A nanobody against SirA, one mutant at a time

A lysine on a loop gives this site its most distinctive feature: a positive charge beside a helical surface rich in greasy and aromatic side chains. The target is SirA, the sporulation inhibitor of replication protein from Bacillaceae, which restrains chromosome replication as the cell commits to forming a spore.

Target, SirA: MYEYSIYRIREEIANHYYHKSDILYRFLKEYESNKELLYLHGQFLYITNKFTQKIIELYLNKFLSKKISYKIEQSKIKIFNEKKSITLHINKNCINFRCESLHDAEELLFPVLRKFDPLLFVIGKKHINYGWISPITRLSNEQGNLVLYSSR

Starting binder, a nanobody: QVQLQESGGGLVQAGGSLRLSCAASGHTFSDNAMGWFRQAPGKEREFVGAIQVFIGFTSYADSVKDRFTISRDNAKNTVYLEMNNLKPEDTAVYYCAAAESLSTVRLSPSEADYWGQGTQVTVSS

Backbone model:
């Protein structure tokens, strides 16, 4: 199981750093490791937008494929089909989820999240895997294992 | 790639003010956190404060908070350190530093990509 965090990036910041995702990644990793540092938290709040769980639930209800089900328990949402499941936790500052692979996230979760906000940035918790959930105007991802855009 | 040049150091009496400048030559100025360190004789280089050039966010060491202010002039690729109510303890060589980072808190001697040559600030009692 791999763990990931999803951050909603403010448009001006996303436009500036889209092709410089390593800078954004290093900052978010630093923030995750040092949440008690007030200046770092202030910078985080400046570059991100919040999540509202009710809005995420609305998008799941409206746009989730009819072959995919979900179950809500407070801040925890299980999204599943016959073979695979993803558990996600929604906080105002990020979405955390666990999956066996990002291909499962691409199948079960990411299409709905793209409809919600194309400026979502995904980072791995214990391994280096990060990038944008959506492409910019022109994309090419010919590598079968890559799910994230401008990633590393 | 980026060269940093400090200016504005000198001798000042306690309670006085100075403004240091750090001019950056090169490009990608807006991608950097830029900041100031100081080193007194026999001591390690210590963080003074930093600004993230693109977003304008600043942070300061507790010892200089409320006395020092960092600002930027993007047209001149320059960062300023306005030092007020100077104390003898502020006497040091002041270094400008830069790193490609969104974080102002983690601009550290080991993580900075570029350094200036330093400018002496001496505060007499």
């Amino acid at each position: 199981m791999y763990e990931y965090s999803i951050y909603r990036i403010r448009e001006e910041i996303a436009n500036h750093y889209y092709h410089k995702s390593d800078i954004l990644y290093r900052f978010l990793k630093e923030y995750e490791s040092n949440k008690e540092l007030l200046y770092l938290h202030g910078q985080f709040l400046y570059i991100t937008n919040k999540f509202t769980q009710k809005i995420i639930e609305l998008y799941l209800n409206k746009f989730l494929s009819k072959k995919i089900s979900y179950k809500i328990e407070q801040s925890k949402i299980k999204i599943f089909n016959e073979k695979k499941s993803i558990t996600l936790h929604i906080n105002k500052n990020c979405i955390n989820f666990r999956c066996e692979s990002l291909h499962d996230a691409e199948e079960l979760l990411f299409p709905v999240l793209r409809k919600f906000d194309p400026l979502l940035f995904v980072i791995g918790k214990k391994h280096i895997n990060y990038g944008w959930i959506s492409p910019i105007t022109r994309l090419s991802n010919e590598q079968g294992n890559l799910v994230l855009y401008s990633s590393r | 790639q980026v060269q940093l040049q400090e200016s504005g150091g000198g001798l000042v009496q306690a309670g006085g003010s100075l403004r240091l400048s750090c001019a950056a030559s090169g490009h990608t100025f807006s991608d950097n956190a830029m900041g100031w360190f100081r080193q007194a004789p026999g001591k390690e280089r210590e963080f003074v404060g930093a600004i993230q050039v693109f977003i304008g966010f600043t942070s300061y060491a507790d010892s200089v908070k409320d006395r020092f202010t960092i600002s930027r002039d993007n047209a001149k690729n320059t960062v300023y350190l306005e030092m007020n109510n100077l104390k003898p303890e502020d006497t040091a060589v002041y270094y400008c530093a830069a790193a490609e980072s969104l974080s102002t808190v983690r601009l550290s001697p080991s993580e900075a990509d570029y350094w200036g040559q330093g400018t002496q600030v001496t505060v007499s009692s």

Residues are numbered sequentially along each chain shown, not by an antibody scheme. The lysine is Lys20 of the target, and the binder's Asp31 meets it with a salt bridge. Asp31 lies in the first of the nanobody's three binding loops; the second loop reaches the target through residues 52 to 59, and the third through residues 100 to 106.

The structures here are computed, not measured, and so are the outcomes: each substitution's effect is read from how a structure prediction model rates the interface. Each mutant is compared with the parent, meaning the best design so far. Try to guess each answer before reading on.

1. What happens when Phe57, in the second loop, is cut down by the substitution Phe57 to Ser?
Result: The mutant is disfavored by the calculation, and the parent stays. In the parent, Phe57 lies against the target's Gly42 and Gln43. The model finds no reliable placement for the mutant, so its new contacts are unknown. Serine is small and polar, and probably leaves much of that surface uncovered.

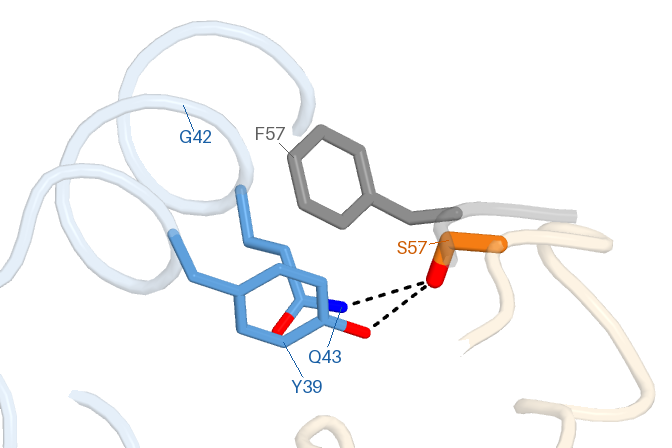
Phe57 to Ser beside target residues Tyr39, Gly42 and Gln43, with the old side chain gray, the new one orange and the target's residues blue. Throughout, dashed lines are the polar contacts of just the one model drawn; only those that persist from model to model count as bonds in the text.

2. Can the third loop take two polar replacements side by side, Leu102 to Gln and Ser103 to Lys?
Result: This double mutant comes out far behind in the prediction, and the parent is kept. Leu102 nestles among the target's Tyr17, Ile23, Leu24 and Phe27, while its backbone hydrogen-bonds to Gln43; Ser103 also touches Phe27. No trustworthy pose shows what replaces these contacts. Polar and charged groups seem poorly suited to such greasy surroundings, though the pair doesn't reveal which change costs more.

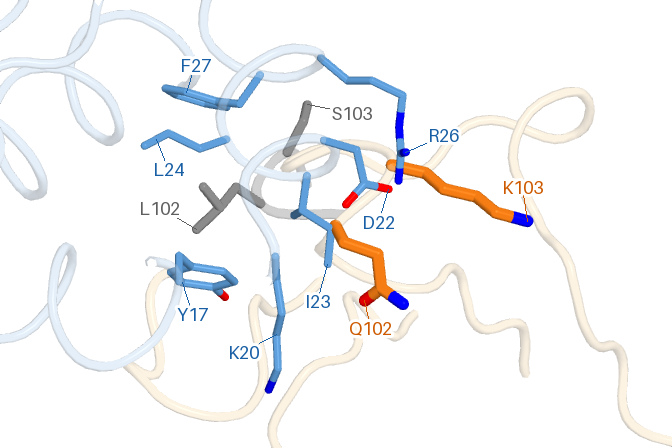
Leu102 to Gln and Ser103 to Lys, laid onto the earlier design's pose, near target residues Tyr17, Lys20, Asp22, Ile23, Leu24, Arg26 and Phe27.

3. What if charges are altered in two loops at once, with Gln52 to Asp in the second and Glu100 to Arg in the third?
Result: The calculation strongly disfavors the mutant, so the parent is unchanged. Gln52 hydrogen-bonds to the target's Tyr17. Glu100 touches Ile23 and uses its backbone to hydrogen-bond to Arg26, but its negative charge sits near that of Asp22. With no dependable pose for the mutant, the contacts can't say which substitution does the harm.

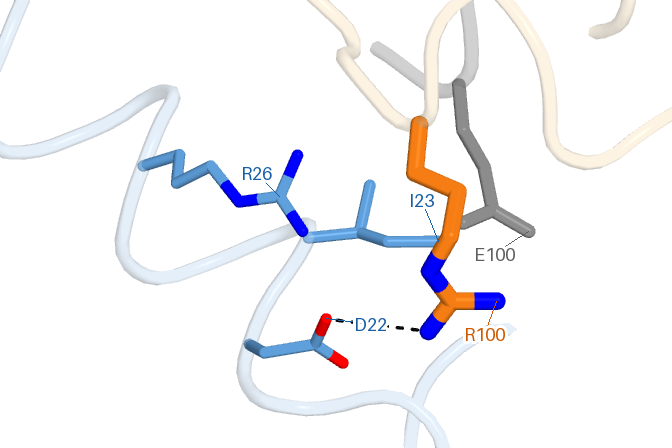
Glu100 to Arg near target residues Asp22, Ile23 and Arg26.

4. Does the first loop accept a proline just before Asp31, through Ser30 to Pro?
Result: It comes out behind in the prediction, and the parent remains. Ser30 makes only light contact with the target's His16 and Tyr17, so little direct contact is at stake. The mutant's own arrangement is not resolved with confidence. Proline restricts the backbone, which may disturb the loop here.

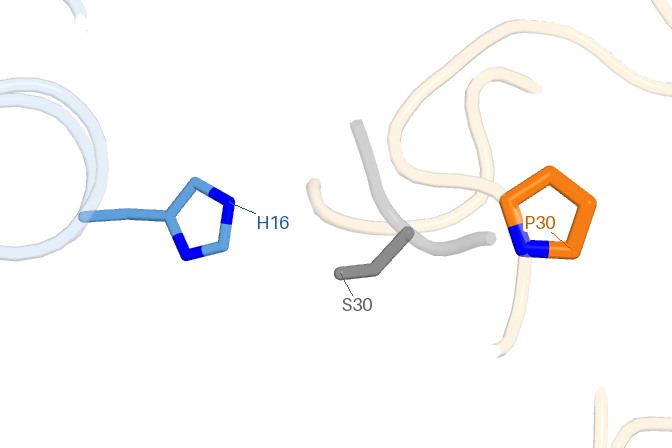
Ser30 to Pro near target residue His16.

5. Is there room for larger side chains in two loops, with Ser59 to His in the second and Ser101 to Asn in the third?
Result: The double mutant is disfavored by the calculation and is not carried forward. Ser59 rests on the target's Tyr39, and Ser101 just grazes Ile23. The prediction offers no firm view of either replacement. Both are bulkier than serine, so crowding is possible, but the two effects can't be separated.

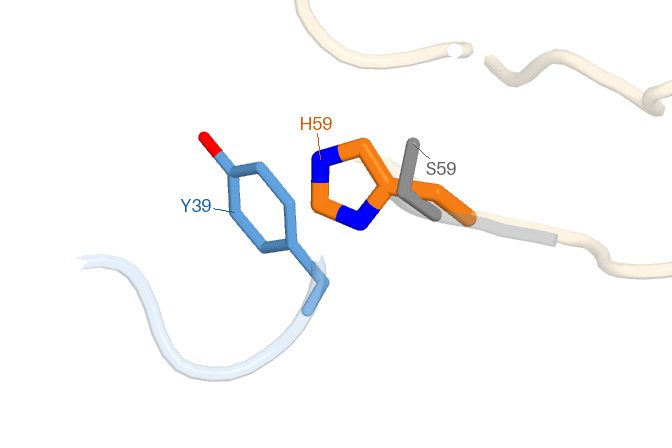
Ser59 to His near target residue Tyr39.

6. What does Leu102 to Gln do alone, with Ser103 left in place?
Result: On its own, this substitution still falls far behind in the prediction; the parent stays. The leucine's place among Tyr17, Ile23, Leu24 and Phe27 of the target goes to a side chain of similar length but much greater polarity, and the model can't place the mutant reliably. The likely problem is a polar group where the target offers mostly greasy surface.

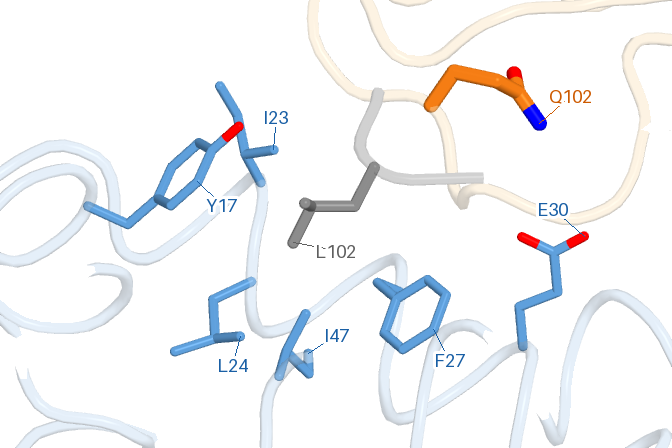
Leu102 to Gln, laid onto the earlier design's pose, near target residues Tyr17, Ile23, Leu24, Phe27, Glu30 and Ile47.

7. If position 102 stays greasy but becomes smaller, as in Leu102 to Val, is that enough?
Result: The calculation strongly disfavors this mutant too, and the parent holds. Leucine fills the space between Tyr17, Ile23, Leu24 and Phe27 on the target; valine is shorter. No confident pose shows how valine would sit, but its smaller size probably leaves part of that space empty. Greasiness alone doesn't appear sufficient.

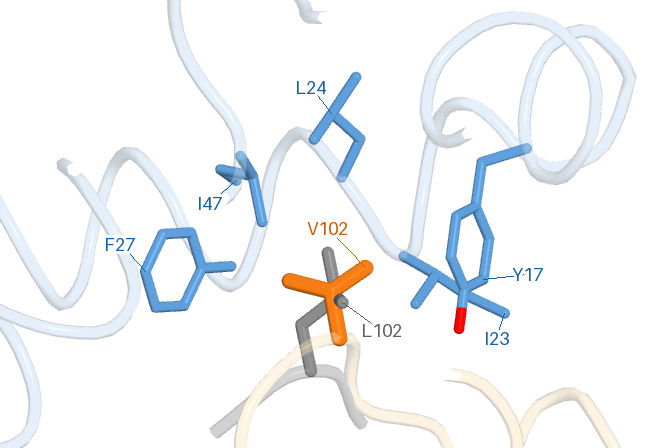
Leu102 to Val near target residues Tyr17, Ile23, Leu24, Phe27 and Ile47.

8. Could a large aromatic ring next door add contact, through Ser101 to Phe in the third loop?
Result: The mutant lands far behind in the prediction, leaving the parent as it was. Ser101 only brushes the target's Ile23, so it may look like an open spot for a bigger group. The model, however, yields no credible pose with phenylalanine. Its bulk may crowd the loop where a small serine fits.

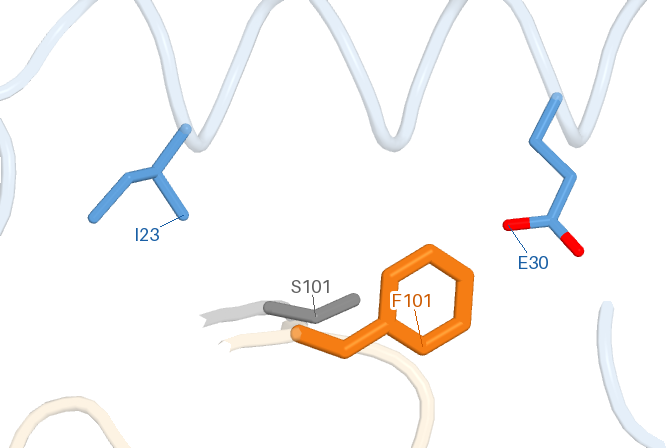
Ser101 to Phe near target residues Ile23 and Glu30.

9. How does the third loop respond to a long, positively charged side chain at Val105 to Arg?
Result: This substitution is disfavored by the calculation, and the parent is retained. Val105 lies against the target's Tyr39. What arginine does instead is unclear, since the mutant's pose is not dependable. A plausible reason is that a charged chain is a poor replacement for a compact, greasy one against this tyrosine.

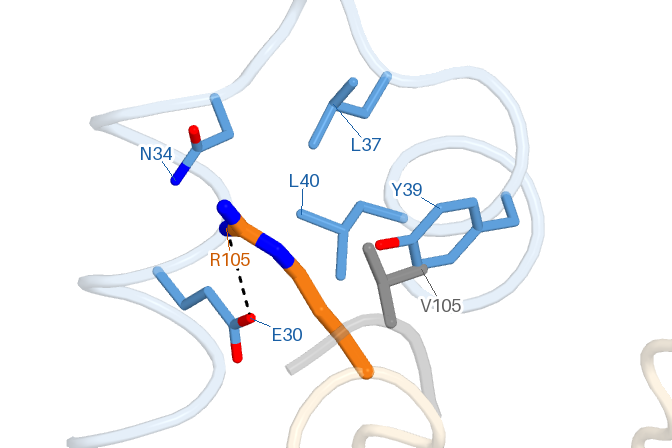
Val105 to Arg near target residues Glu30, Asn34, Leu37, Tyr39 and Leu40.

10. What if the neighboring Thr104 gives up its polar group, through Thr104 to Ile?
Result: The mutant comes out ahead in the prediction and becomes the new parent. Thr104 hydrogen-bonds to the target's Gln43 through both its side chain and its backbone. Isoleucine loses the first bond and keeps the second, while its side chain lies against Tyr39 and Gln43. Elsewhere, Phe54 gains contact with Tyr17, Ile55 with Gln43 and Phe57 with Tyr46. The added greasy contact may outweigh the lost hydrogen bond.

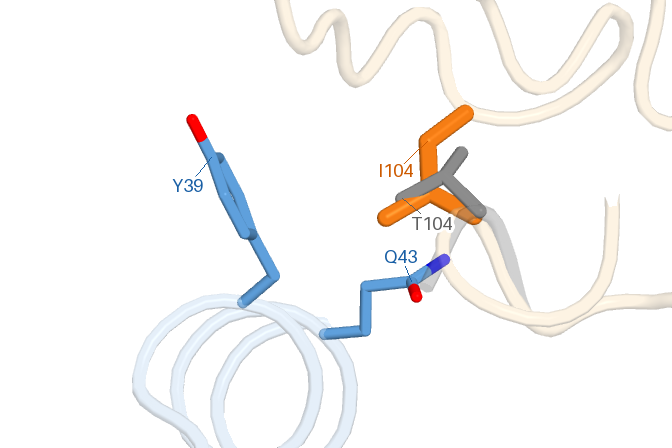
Thr104 to Ile near target residues Tyr39 and Gln43.

11. Back in the second loop, can a flexible, greasy chain replace the aromatic ring, as Phe57 to Met?
Result: It is favored by the calculation and carried forward as the parent. Phe57 covers the target's Gly42, Gln43 and Tyr46; Met57 keeps the last two. Ile55 gains Ile13 but loses Gln43, and the backbone of Tyr60 picks up a hydrogen bond to Tyr39. Asp31 and Glu100 each lose contact with Ile23. With gains and losses so mixed, the contacts don't clearly explain the improvement.

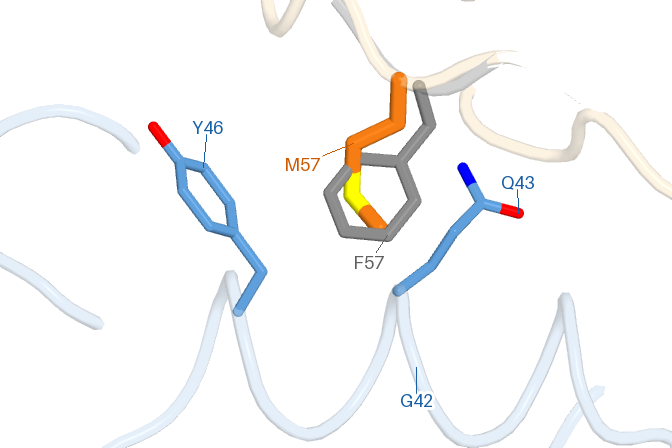
Phe57 to Met near target residues Gly42, Gln43 and Tyr46.

12. Does position 105 tolerate a small polar side chain, through Val105 to Ser?
Result: The mutant comes out behind in the prediction, and the parent is kept. Val105 touches the target's Tyr39 and Leu40. Ser105 retains Tyr39, loses Leu40 and gains a hydrogen bond to Glu30. Other contacts disappear as well: Ile55 with Ile13, Ile104 with Gln43, and the Tyr60 backbone hydrogen bond to Tyr39. The new polar contact probably doesn't repay the lost greasy ones.

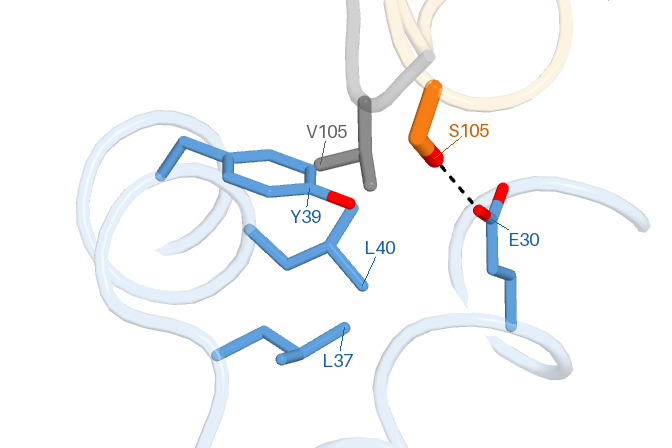
Val105 to Ser near target residues Glu30, Leu37, Tyr39 and Leu40.

13. What becomes of the first loop if its charge is exchanged for grease, with Asp31 to Ile?
Result: The calculation strongly disfavors the mutant, so the parent stands. Asp31 makes a salt bridge to the target's Lys20 and a hydrogen bond to His16. Isoleucine can form neither with its side chain, and the model proposes no reliable alternative. The loss of a negative charge facing Lys20 is the likeliest reason.

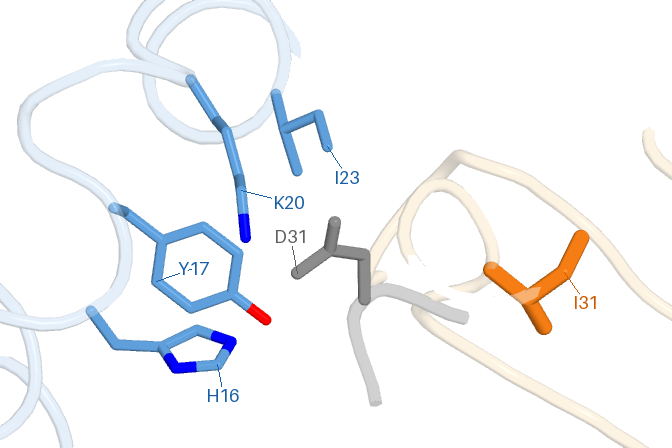
Asp31 to Ile, laid onto the earlier design's pose, near target residues His16, Tyr17, Lys20 and Ile23.

14. What do two new arginines do in the third loop, Glu100 to Arg and Leu107 to Arg?
Result: The pair comes out ahead in the prediction and becomes the parent. Arg100 forms a salt bridge with the target's Asp22, touches Ile23 and keeps the backbone hydrogen bond to Arg26, despite sitting near that residue's like charge. Arg107 only skims Leu37, where Leu107 had no steady contact. Asp31 regains Ile23 but loses its hydrogen bond to His16. Opposite charges at Asp22 probably help, though the two substitutions were not separated.

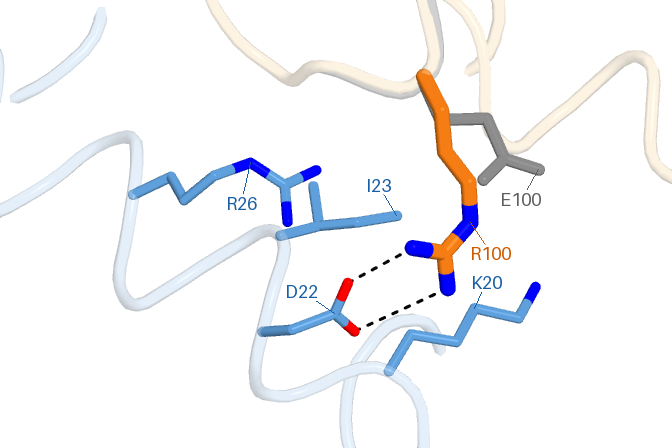
Glu100 to Arg near target residues Lys20, Asp22, Ile23 and Arg26.

15. With methionine now at position 57, what does Met57 to Ser do?
Result: This mutant is far behind in the prediction, and the parent remains. Met57 covers the target's Gly42, Gln43 and Tyr46, whereas Ser57 does little more than graze Gln43. The Tyr60 backbone hydrogen bond to Tyr39 goes too. Serine appears too small and polar to cover this patch.

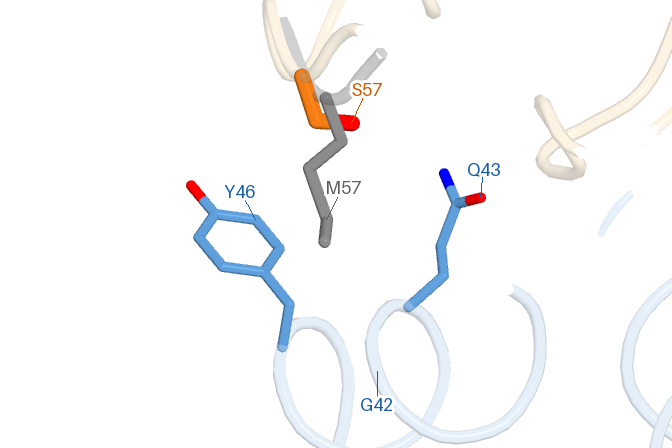
Met57 to Ser near target residues Gly42, Gln43 and Tyr46.

16. Can greasy bulk be added in two loops, through Gln52 to Trp and Val105 to Ile?
Result: The calculation strongly disfavors the double mutant, and the parent is unchanged. Gln52 hydrogen-bonds to the target's Tyr17, and Val105 lies on Tyr39 and Leu40. No clear pose emerges for the replacements. Tryptophan is by far the larger change and may not fit, but the pairing leaves its share of the blame unproven.

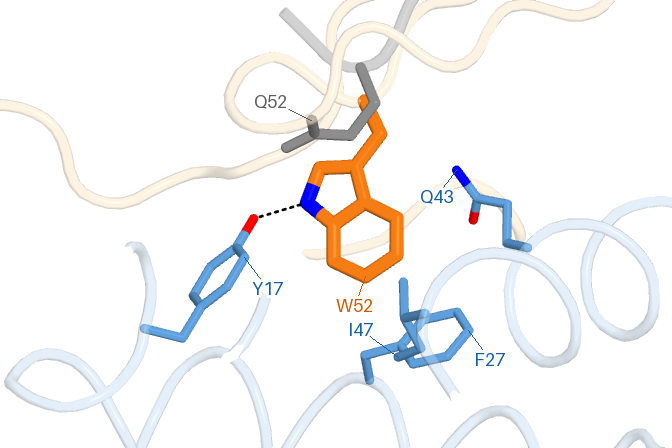
Gln52 to Trp near target residues Tyr17, Phe27, Gln43 and Ile47.

17. What happens when two greasy positions are reshaped together, Ile55 to Tyr and Ile104 to Leu?
Result: The mutant comes out far behind in the prediction and is not adopted. Tyr55 gains Gly42 and Gln43 on the target, including a backbone hydrogen bond to Gln43, and keeps Tyr46 but loses Ile13. The backbone hydrogen bond at position 104 moves from Gln43 to Tyr39. The whole pose shifts, costing Gln52 its bond to Tyr17, Asp31 its contact with Ile23 and Phe54 its contact with His16. The local gains seem not to offset this wider loss, and neither substitution can be singled out.

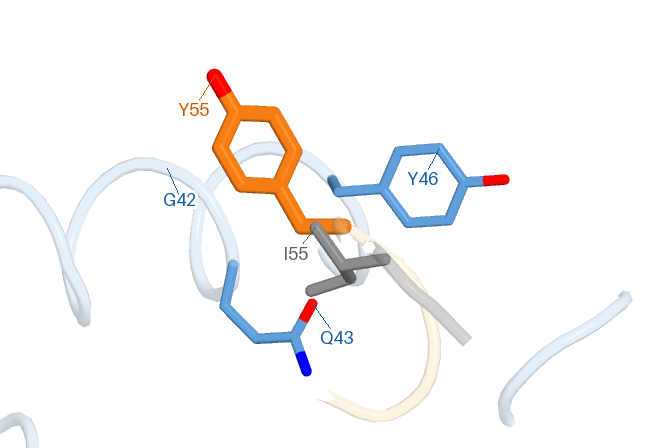
Ile55 to Tyr, with the old binder laid onto the new pose, near target residues Gly42, Gln43 and Tyr46.

The best design overall is the double-arginine mutant, which carries Thr104 to Ile, Phe57 to Met, Glu100 to Arg and Leu107 to Arg. The calculation favors it strongly over the starting nanobody, and its predicted interface is confident. Whether it binds in reality is unknown.

Final binder: QVQLQESGGGLVQAGGSLRLSCAASGHTFSDNAMGWFRQAPGKEREFVGAIQVFIGMTSYADSVKDRFTISRDNAKNTVYLEMNNLKPEDTAVYYCAAARSLSIVRRSPSEADYWGQGTQVTVSS

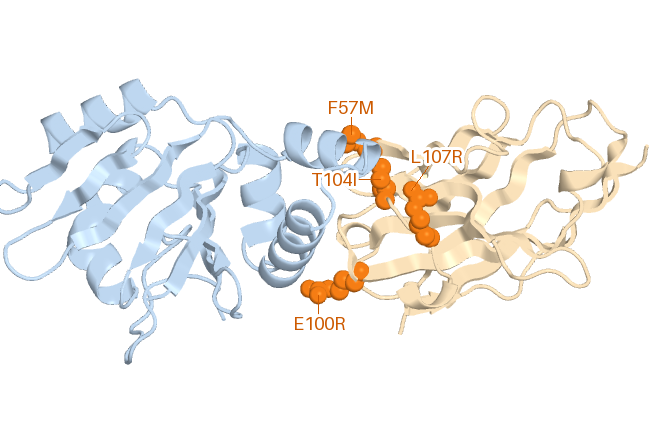
The whole final complex, with the target pale blue, the binder pale orange and the side chains that differ from the start shown as orange spheres.

What this target wants from a binder

The predictions favor a greasy center framed by well-placed charges. At the center is binder position 102, which faces the target's Tyr17, Ile23, Leu24 and Phe27. Leucine suits it; the polar glutamine and the shorter valine both fare much worse.

Around Gly42, Gln43 and Tyr46, position 57 favors a sizeable greasy side chain. Methionine is preferred to phenylalanine, and serine loses to both. Isoleucine at 104 is preferred to threonine, with the backbone hydrogen bond to Gln43 retained. At 105, valine against Tyr39 and Leu40 is preferred to arginine or serine; isoleucine was tried only alongside a tryptophan at 52, so it remains unresolved.

Charge should answer charge. Aspartate at 31 suits Lys20, and isoleucine there is strongly disfavored. Arginine at 100 pairs with Asp22 in the best design, but it failed earlier beside Gln52 to Asp and succeeded beside Leu107 to Arg, so its own contribution is uncertain.

The predictions also favor caution at the tighter spots. Keep serine at 30 rather than proline, and serine at 101 rather than phenylalanine. Gln52, with its hydrogen bond to Tyr17, is best left alone for now, as both mutants that changed it did much worse, though each carried a second substitution. The same doubt covers Ser59 and Ile55, which were changed only in pairs. Phe54, against Glu12, Ile13 and His16, was never varied, so its contacts suggest keeping it but do not prove its worth.